Scientist: The surface this nanobody covers is a mostly helical face of YdgT, a transcription modulator from Pseudocitrobacter.

The target sequence is MTVLDYLLKFRKVSSLDNLEKLYDHLNYSLSDTHELINMYRAADHRRAELVSGGRLFDIGHVPKSVWHYVQ

The starting nanobody is QVQLVESGGGLVQAGGSLRLSCAASGSTLSARRIGWYRQAPGKQRDFLAVIDINGKTKYADSVKGRFTISRDNAKNTAYLQMNSLKVEDTAVYYCAAFYPNPTYSVYWGQGTQVTVSS

Predicted starting complex, target first:
Amino acid sequence: MTVLDYLLKFRKVSSLDNLEKLYDHLNYSLSDTHELINMYRAADHRRAELVSGGRLFDIGHVPKSVWHYVQ
Amino acid sequence: QVQLVESGGGLVQAGGSLRLSCAASGSTLSARRIGWYRQAPGKQRDFLAVIDINGKTKYADSVKGRFTISRDNAKNTAYLQMNSLKVEDTAVYYCAAFYPNPTYSVYWGQGTQVTVSS
């Protein structure tokens, strides 16, 4: 699955708590290096969207200032 | 740009232990995740372990119970404690650091050789 494919999965949830539950499930179940990296990238992207009040960003277009709020 | 340097590799007898270090330089930001991977000649680069900024870990089944990943955010360094080493653990070991930024950067180290003799 691509970064976008994982991002669309994460966009089905609307809270940081539910994001972390889905992230924990995928992190437990995936073992392929490529899949894990793509999932991690999508999870970080979705965290940035949710800390921005749920605003959607295209991949690669999250403003630099938003990353200060992602932990 | 972030540069990663692995150290602590070497020759060890089967059943022995090694501790690998991965030091990041070129950024004051802590990596969101730091992972360890290995590659034997002619094989794919295999996932071993990852630790996130909150200390949450994941391990490959082949190393669970034998390997432990840890990190020291103040030193911008991650460690892989490898116990009960087997000949099949012989490989080049790489660290990778994941940064949450516009390009979703993953930085790789140059690798450190681990050789396990019987």

Numbering is sequential along each chain, with no antibody scheme. How do the two meet?

Colleague: Every structure and outcome here is computed rather than measured. The binder's CDR1 arginines lie by target Asp44 and Arg47, while its CDR2 lysines reach target Asp24 and Asn27. CDR3 covers target Ile37, Tyr40, Arg41 and Trp67, and the framework rests on target Thr33 and Leu36.

Scientist: Binder Arg32 forms a salt bridge with target Asp44, and binder Asn54 grazes target Gln71. What would you expect Arg32 to Ile with Asn54 to Leu to do to binding?

Colleague: Probably nothing, so the starting design remains the parent, the one we build on. Ile32 has no steady contact, but binder Leu54 and Lys56 now reach target Glu20, which may offset the lost bridge.

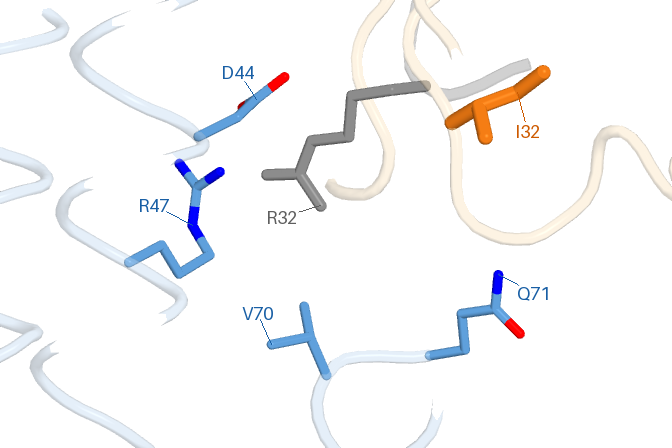
Binder Arg32 to Ile near target Asp44 and Arg47, with the old side chain gray, the new one orange and target residues blue. The close-ups each come from a single predicted structure, whose polar contacts are dashed; some don't hold up in repeat predictions, and the text doesn't count them.

Scientist: In CDR2, Asp52 and Ile53 only brush target Tyr23 and Gln71, respectively. Does Asp52 to Glu with Ile53 to Val give the target a stronger partner than the parent?

Colleague: No, an equivalent one is predicted, and the parent stays. The longer Glu52 hydrogen-bonds to target Tyr23 and Asn27, while Val53 remains peripheral. Exposed hydrogen bonds compete with water, so they may add little here.

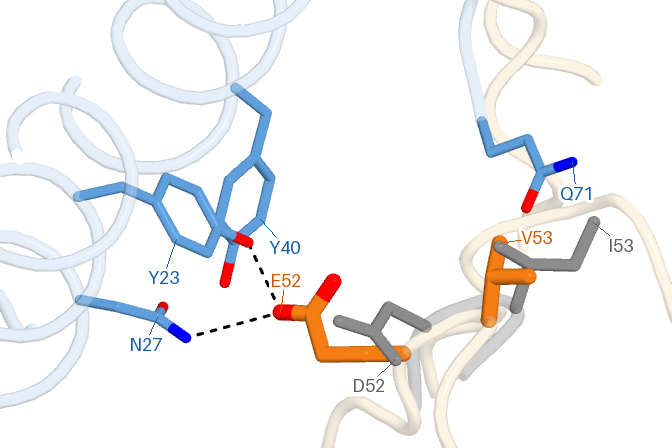
Binder Asp52 to Glu and Ile53 to Val, with target Tyr23, Asn27 and Gln71.

Scientist: In CDR3, Phe98 lies against target Ile37 and Tyr40, and Pro102 against target Trp67. Does the variant with Phe98 to Ala and Pro102 to Leu enhance binding?

Colleague: No, predicted binding is essentially unaltered, and neither mutation is kept. Both positions lose steady contact. Binder Arg32 and Phe47 gain some packing, but the contacts don't fully explain this tolerance.

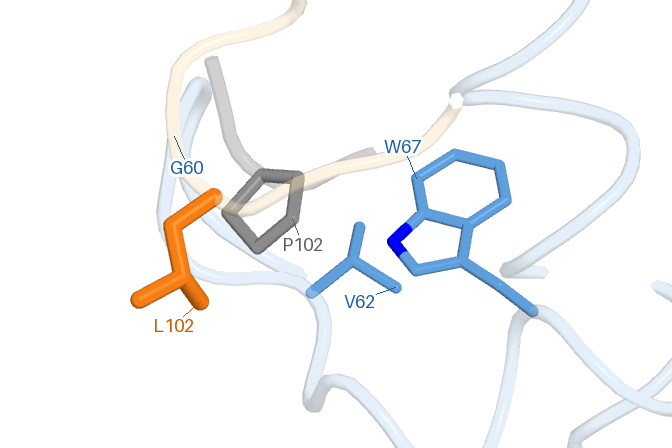
Binder Pro102 to Leu, with target Gly60, Val62 and Trp67.

Scientist: Binder Arg32 and Arg33 both pair with target Asp44, and Arg33 also touches target Tyr23 and Tyr40. What should Arg32 to Leu with Arg33 to Lys do to binding?

Colleague: The prediction is that they weaken it, so the parent stands. The variant cannot be placed reliably, leaving its contacts unknown. Removing both arginines may leave target Asp44 poorly partnered.

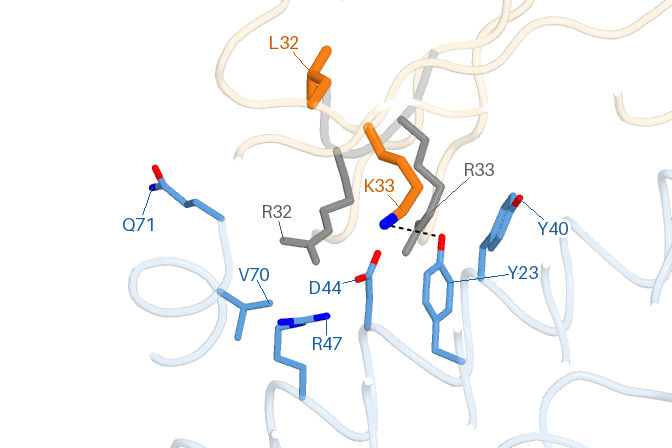
Binder Arg32 to Leu and Arg33 to Lys, with target Tyr23, Tyr40 and Asp44.

Scientist: In CDR2, Lys58 hydrogen-bonds to the target backbone at Asn27 and Leu30. In CDR3, Tyr104 touches target Arg41, His45 and Trp67. Does Lys58 to Asn with Tyr104 to Trp make a stronger partner?

Colleague: Yes, a far stronger one is predicted, and it becomes the parent. Trp104 nestles against target Ile37, Tyr40, Arg41 and Asp44, and hydrogen-bonds to that aspartate. Asn58 holds only target Asn27. The broad indole ring plausibly fits this patch better, though this pair alone cannot assign the credit.

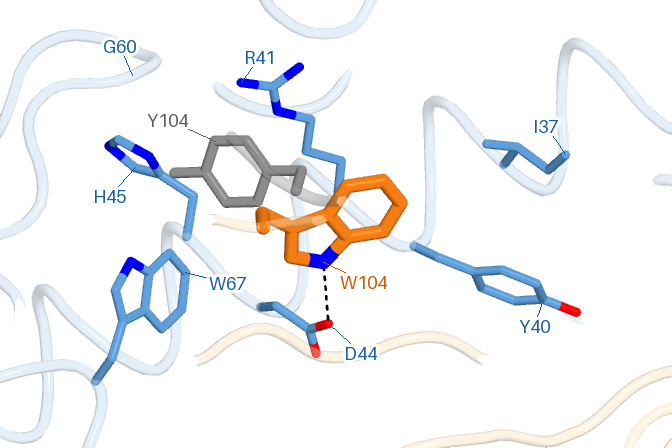
Binder Tyr104 to Trp, with target Ile37, Tyr40, Arg41 and Asp44.

Scientist: Binder Asp52 now has no steady contact, while Pro100 in CDR3 rests on target Trp67 and makes a backbone hydrogen bond to it. Does Asp52 to Glu with Pro100 to Leu enhance binding?

Colleague: No, it sharply reduces predicted binding and is dropped. Glu52 reaches target Tyr23 and Leu100 meets target Asp44, but position 100 lets go of Trp67. Hydrogen bonds to target Thr33 and Asn27 also vanish, suggesting that this combination seats the binder less well.

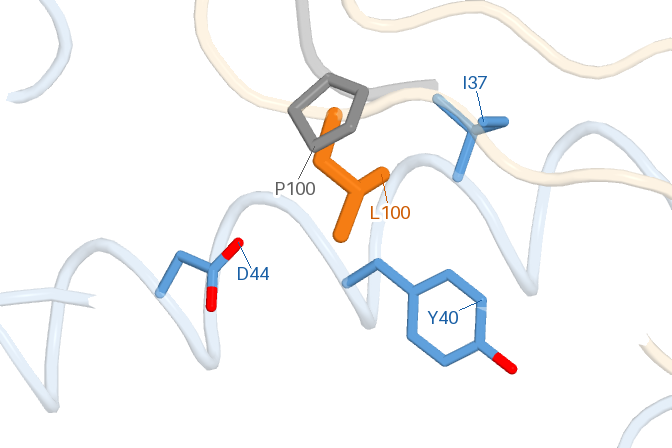
Binder Pro100 to Leu near target Ile37, Tyr40 and Asp44, with the old binder laid onto the new pose.

Scientist: Binder Arg32 contacts target Asp44 and Gln71, whereas Tyr99 in CDR3 has no steady partner. What do you expect from Arg32 to Ile with Tyr99 to Phe?

Colleague: Weaker predicted binding, so neither is kept. Ile32 only skims target Gln71, and Phe99 makes no lasting contact. The lost salt bridge may matter more here, without the compensating contacts to target Glu20 seen earlier.

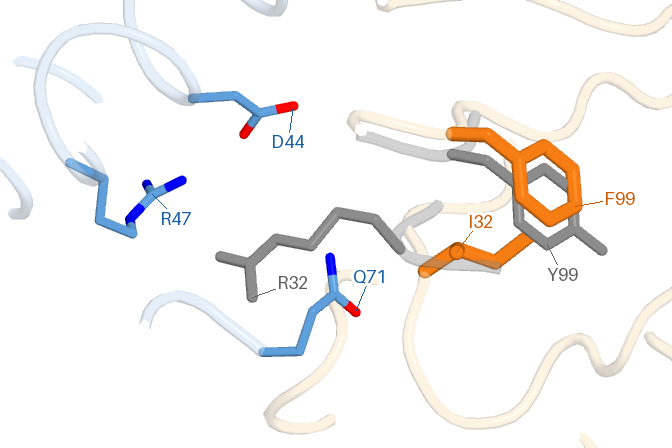
Binder Arg32 to Ile and Tyr99 to Phe, with target Asp44, Arg47 and Gln71.

Scientist: Leu29 in CDR1 makes no steady contact, and binder Pro100 still sits on target Trp67. Does Leu29 to Phe with Pro100 to Leu give the target a stronger partner?

Colleague: Yes, a stronger one in the prediction, and this is the new parent. Leu100 spreads across target Asp44, Trp67, Val70 and Gln71, while Phe29 has no steady contact. The wider packing may help, but leucine fared badly alongside Glu52, so context seems to matter. Phe29 might help indirectly by shaping the loops.

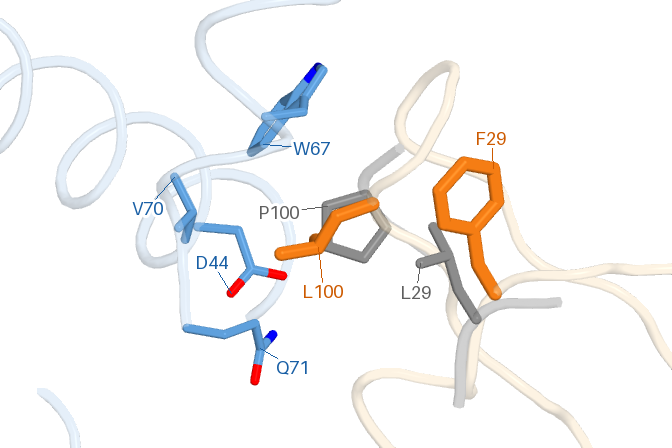
Binder Leu29 to Phe and Pro100 to Leu, with target Asp44, Trp67, Val70 and Gln71.

Scientist: Binder Leu100 covers that patch, and binder Arg32 still pairs with target Asp44. Does Arg32 to Asp with Leu100 to Phe enhance binding?

Colleague: No, modelled binding falls steeply, and the parent stays. Phe100 touches the same residues as leucine, while Asp32 merely grazes target Gln71. A negative charge near target Asp44 may be unfavorable, or the rigid ring may fit poorly.

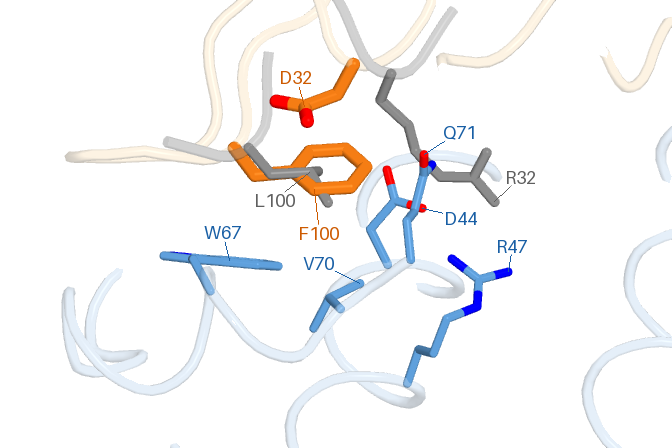
Binder Arg32 to Asp and Leu100 to Phe, with target Asp44, Arg47, Trp67 and Val70.

Scientist: Binder Asn58 holds target Asn27, and binder Trp104 touches target Tyr40, Arg41, Asp44 and Trp67. What would Asn58 to Lys with Trp104 to Tyr do to binding?

Colleague: They are expected to weaken it greatly, so the variant is set aside. Lys58 regains target Leu30 and Leu36. Tyr104 returns to target His45, giving up Tyr40 and the hydrogen bond to Asp44, which is the likelier cost.

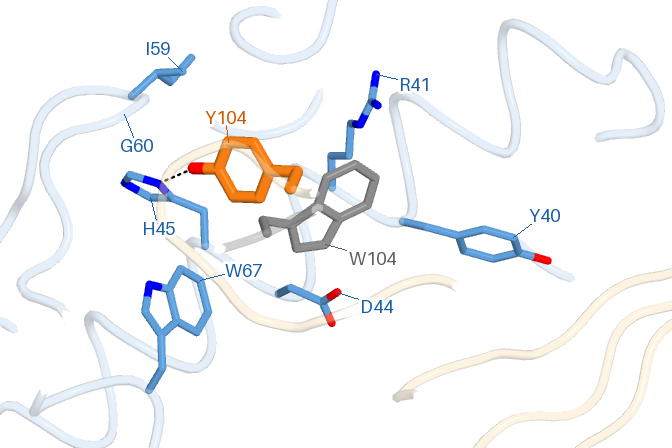
Binder Trp104 to Tyr, with target Tyr40, Arg41, Asp44 and His45.

Scientist: Binder Asp52 lacks a steady contact, and Asn58 touches only target Asn27. Does Asp52 to Glu with Asn58 to Lys make a stronger partner?

Colleague: Yes, a stronger one is predicted, and it becomes the parent. Glu52 packs against target Tyr23 and hydrogen-bonds to it. Lys58 bonds to the target backbone at Asn27 and Leu30 and lies along Leu36. Longer side chains appear to span these gaps, though neither is tested alone. This also points to Tyr104 as the previous variant's problem.

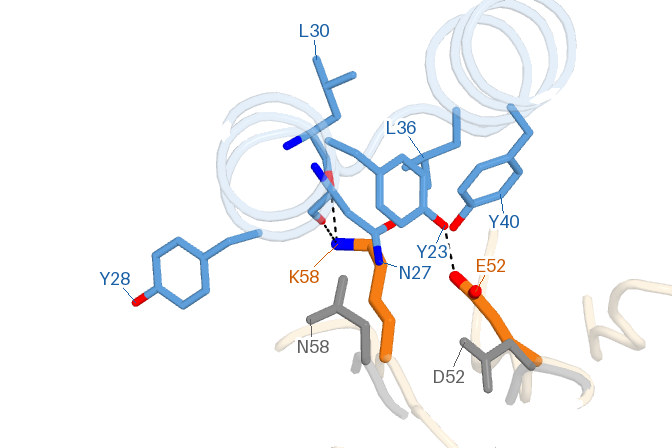
Binder Asp52 to Glu and Asn58 to Lys, with target Tyr23, Asn27, Leu30 and Leu36.

Scientist: Binder Phe29 now brushes target His68, and binder Leu100 contacts target Asp44, Trp67 and Val70. Does Phe29 to Ile with Leu100 to Pro enhance binding?

Colleague: No, it greatly reduces computed binding and is discarded. Ile29 has no steady contact, and Pro100 keeps only target Trp67. Binder Trp104 also loses that tryptophan, so looser CDR3 packing there may outweigh new hydrogen bonds elsewhere.

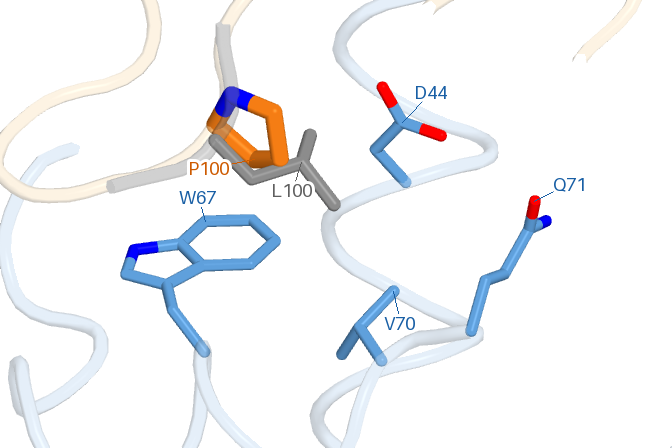
Binder Leu100 to Pro, with target Asp44, Trp67 and Val70.

Scientist: Binder Arg33 and Trp104 both lean on target Tyr40 and make polar contacts with Asp44. What do you expect from Arg33 to Met with Trp104 to Val?

Colleague: Much weaker predicted binding, so the parent holds. Met33 keeps only target Tyr40, and Val104 only target Arg41. The binder shifts, and its framework releases target Thr33. Neither new side chain can hydrogen-bond to Asp44 as before, and valine covers less surface, which may explain the movement.

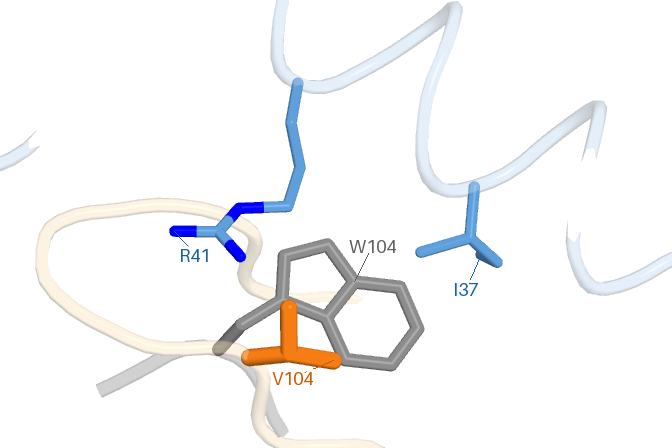
Binder Trp104 to Val near target Ile37 and Arg41, with the old binder laid onto the new pose.

Scientist: With binder Phe29 skimming target His68 and Trp104 bonded to target Asp44, does Phe29 to Leu with Trp104 to Tyr give a stronger partner?

Colleague: No, a far weaker one is predicted, and it is not kept. Leu29 has no steady contact, and Tyr104 again trades target Tyr40 and Asp44 for His45. Binder Leu100 loses its backbone bond to target Trp67, and binder Asn101 its packing there, suggesting a disturbance along the loop.

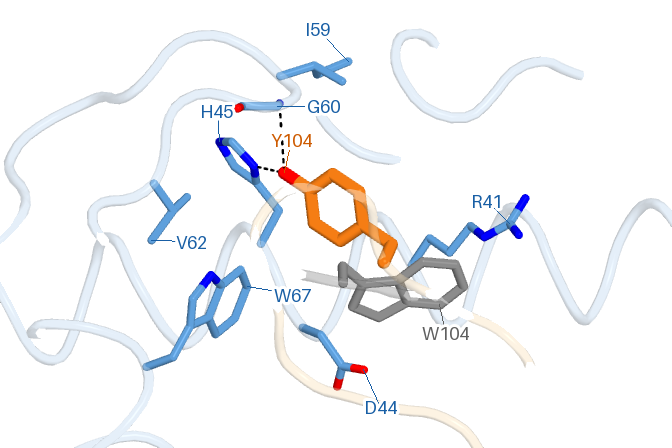
Binder Trp104 to Tyr, with target Arg41, Asp44, His45 and Trp67.

Scientist: Binder Pro102 lightly touches target Lys64 and Trp67, while Trp104 spans target Tyr40, Arg41, Asp44 and Trp67. Does Pro102 to Ile with Trp104 to Tyr enhance binding?

Colleague: No, predicted binding drops sharply, leaving the parent in place. Ile102 only grazes target Gly60, Val62 and Trp67, and Tyr104 settles by target Arg41, His45 and Trp67. Such glancing contacts probably cannot replace the indole's fit.

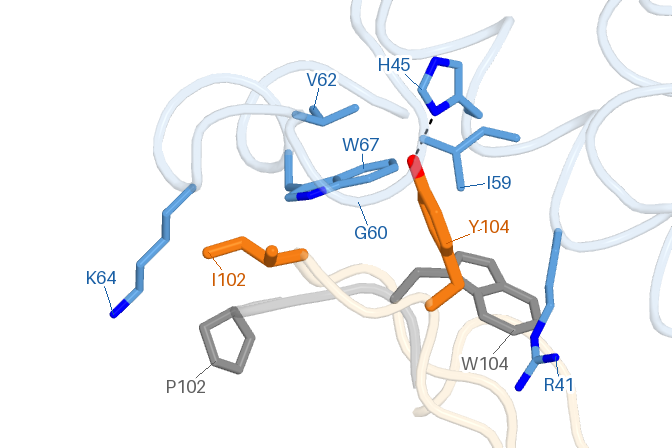
Binder Pro102 to Ile and Trp104 to Tyr, with target Arg41, His45, Val62 and Trp67.

Scientist: Binder Leu100 and Trp104 both press on target Asp44 and Trp67. What would Leu100 to Pro with Trp104 to Tyr do to binding?

Colleague: They are predicted to weaken it greatly, so neither is adopted. Pro100 touches those two residues but misses target Val70. Tyr104 hydrogen-bonds to target Arg41, His45 and Gly60, yet leaves Tyr40 and Asp44. Where contacts fall seems to matter more than their number.

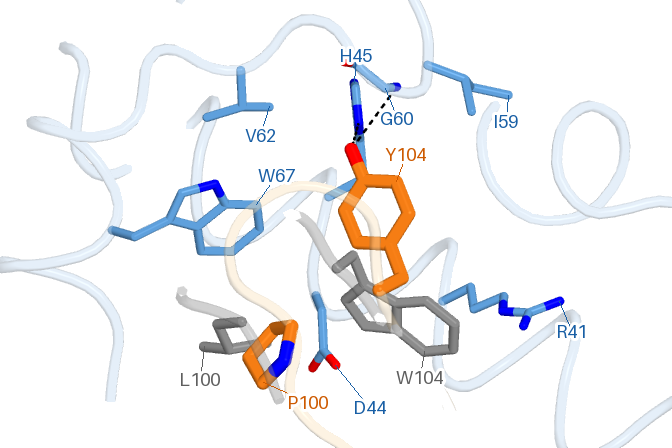
Binder Leu100 to Pro and Trp104 to Tyr, with target Asp44, His45, Gly60 and Trp67.

Scientist: Which design is best overall?

Colleague: The one carrying Leu29 to Phe, Asp52 to Glu, Pro100 to Leu and Tyr104 to Trp, with the original Lys58 restored. It is predicted to bind far better than the start, and its interface is modelled with confidence.

Its sequence is QVQLVESGGGLVQAGGSLRLSCAASGSTFSARRIGWYRQAPGKQRDFLAVIEINGKTKYADSVKGRFTISRDNAKNTAYLQMNSLKVEDTAVYYCAAFYLNPTWSVYWGQGTQVTVSS

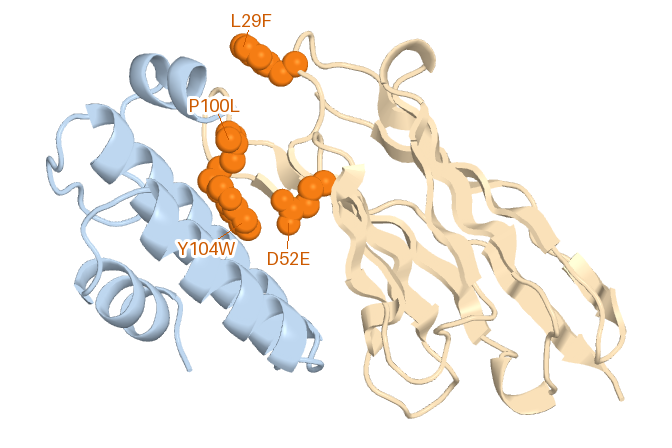
The whole final complex, with the target pale blue, the binder pale orange and side chains that differ from the start as orange spheres.

Scientist: What does this target want from a binder?

Colleague: The predictions most consistently favor tryptophan at binder position 104, lying across target Tyr40, Arg41 and Trp67 and hydrogen-bonding to Asp44. They also favor leucine at 100, against target Trp67 and Val70, when paired with phenylalanine at 29. In that setting, long polar side chains suit CDR2, with Glu52 reaching target Tyr23 and Lys58 the target backbone. Binder Arg33 and Lys56 supply salt bridges to target Asp44 and Asp24, and the framework holds target Thr33. Binder positions 98 and 102 seem more forgiving, at least in the starting design.

The mutations came in pairs, so individual roles remain inferences. Still, the predictions argue against tyrosine or valine at 104, returning to proline at 100, making 32 acidic, or removing both CDR1 arginines.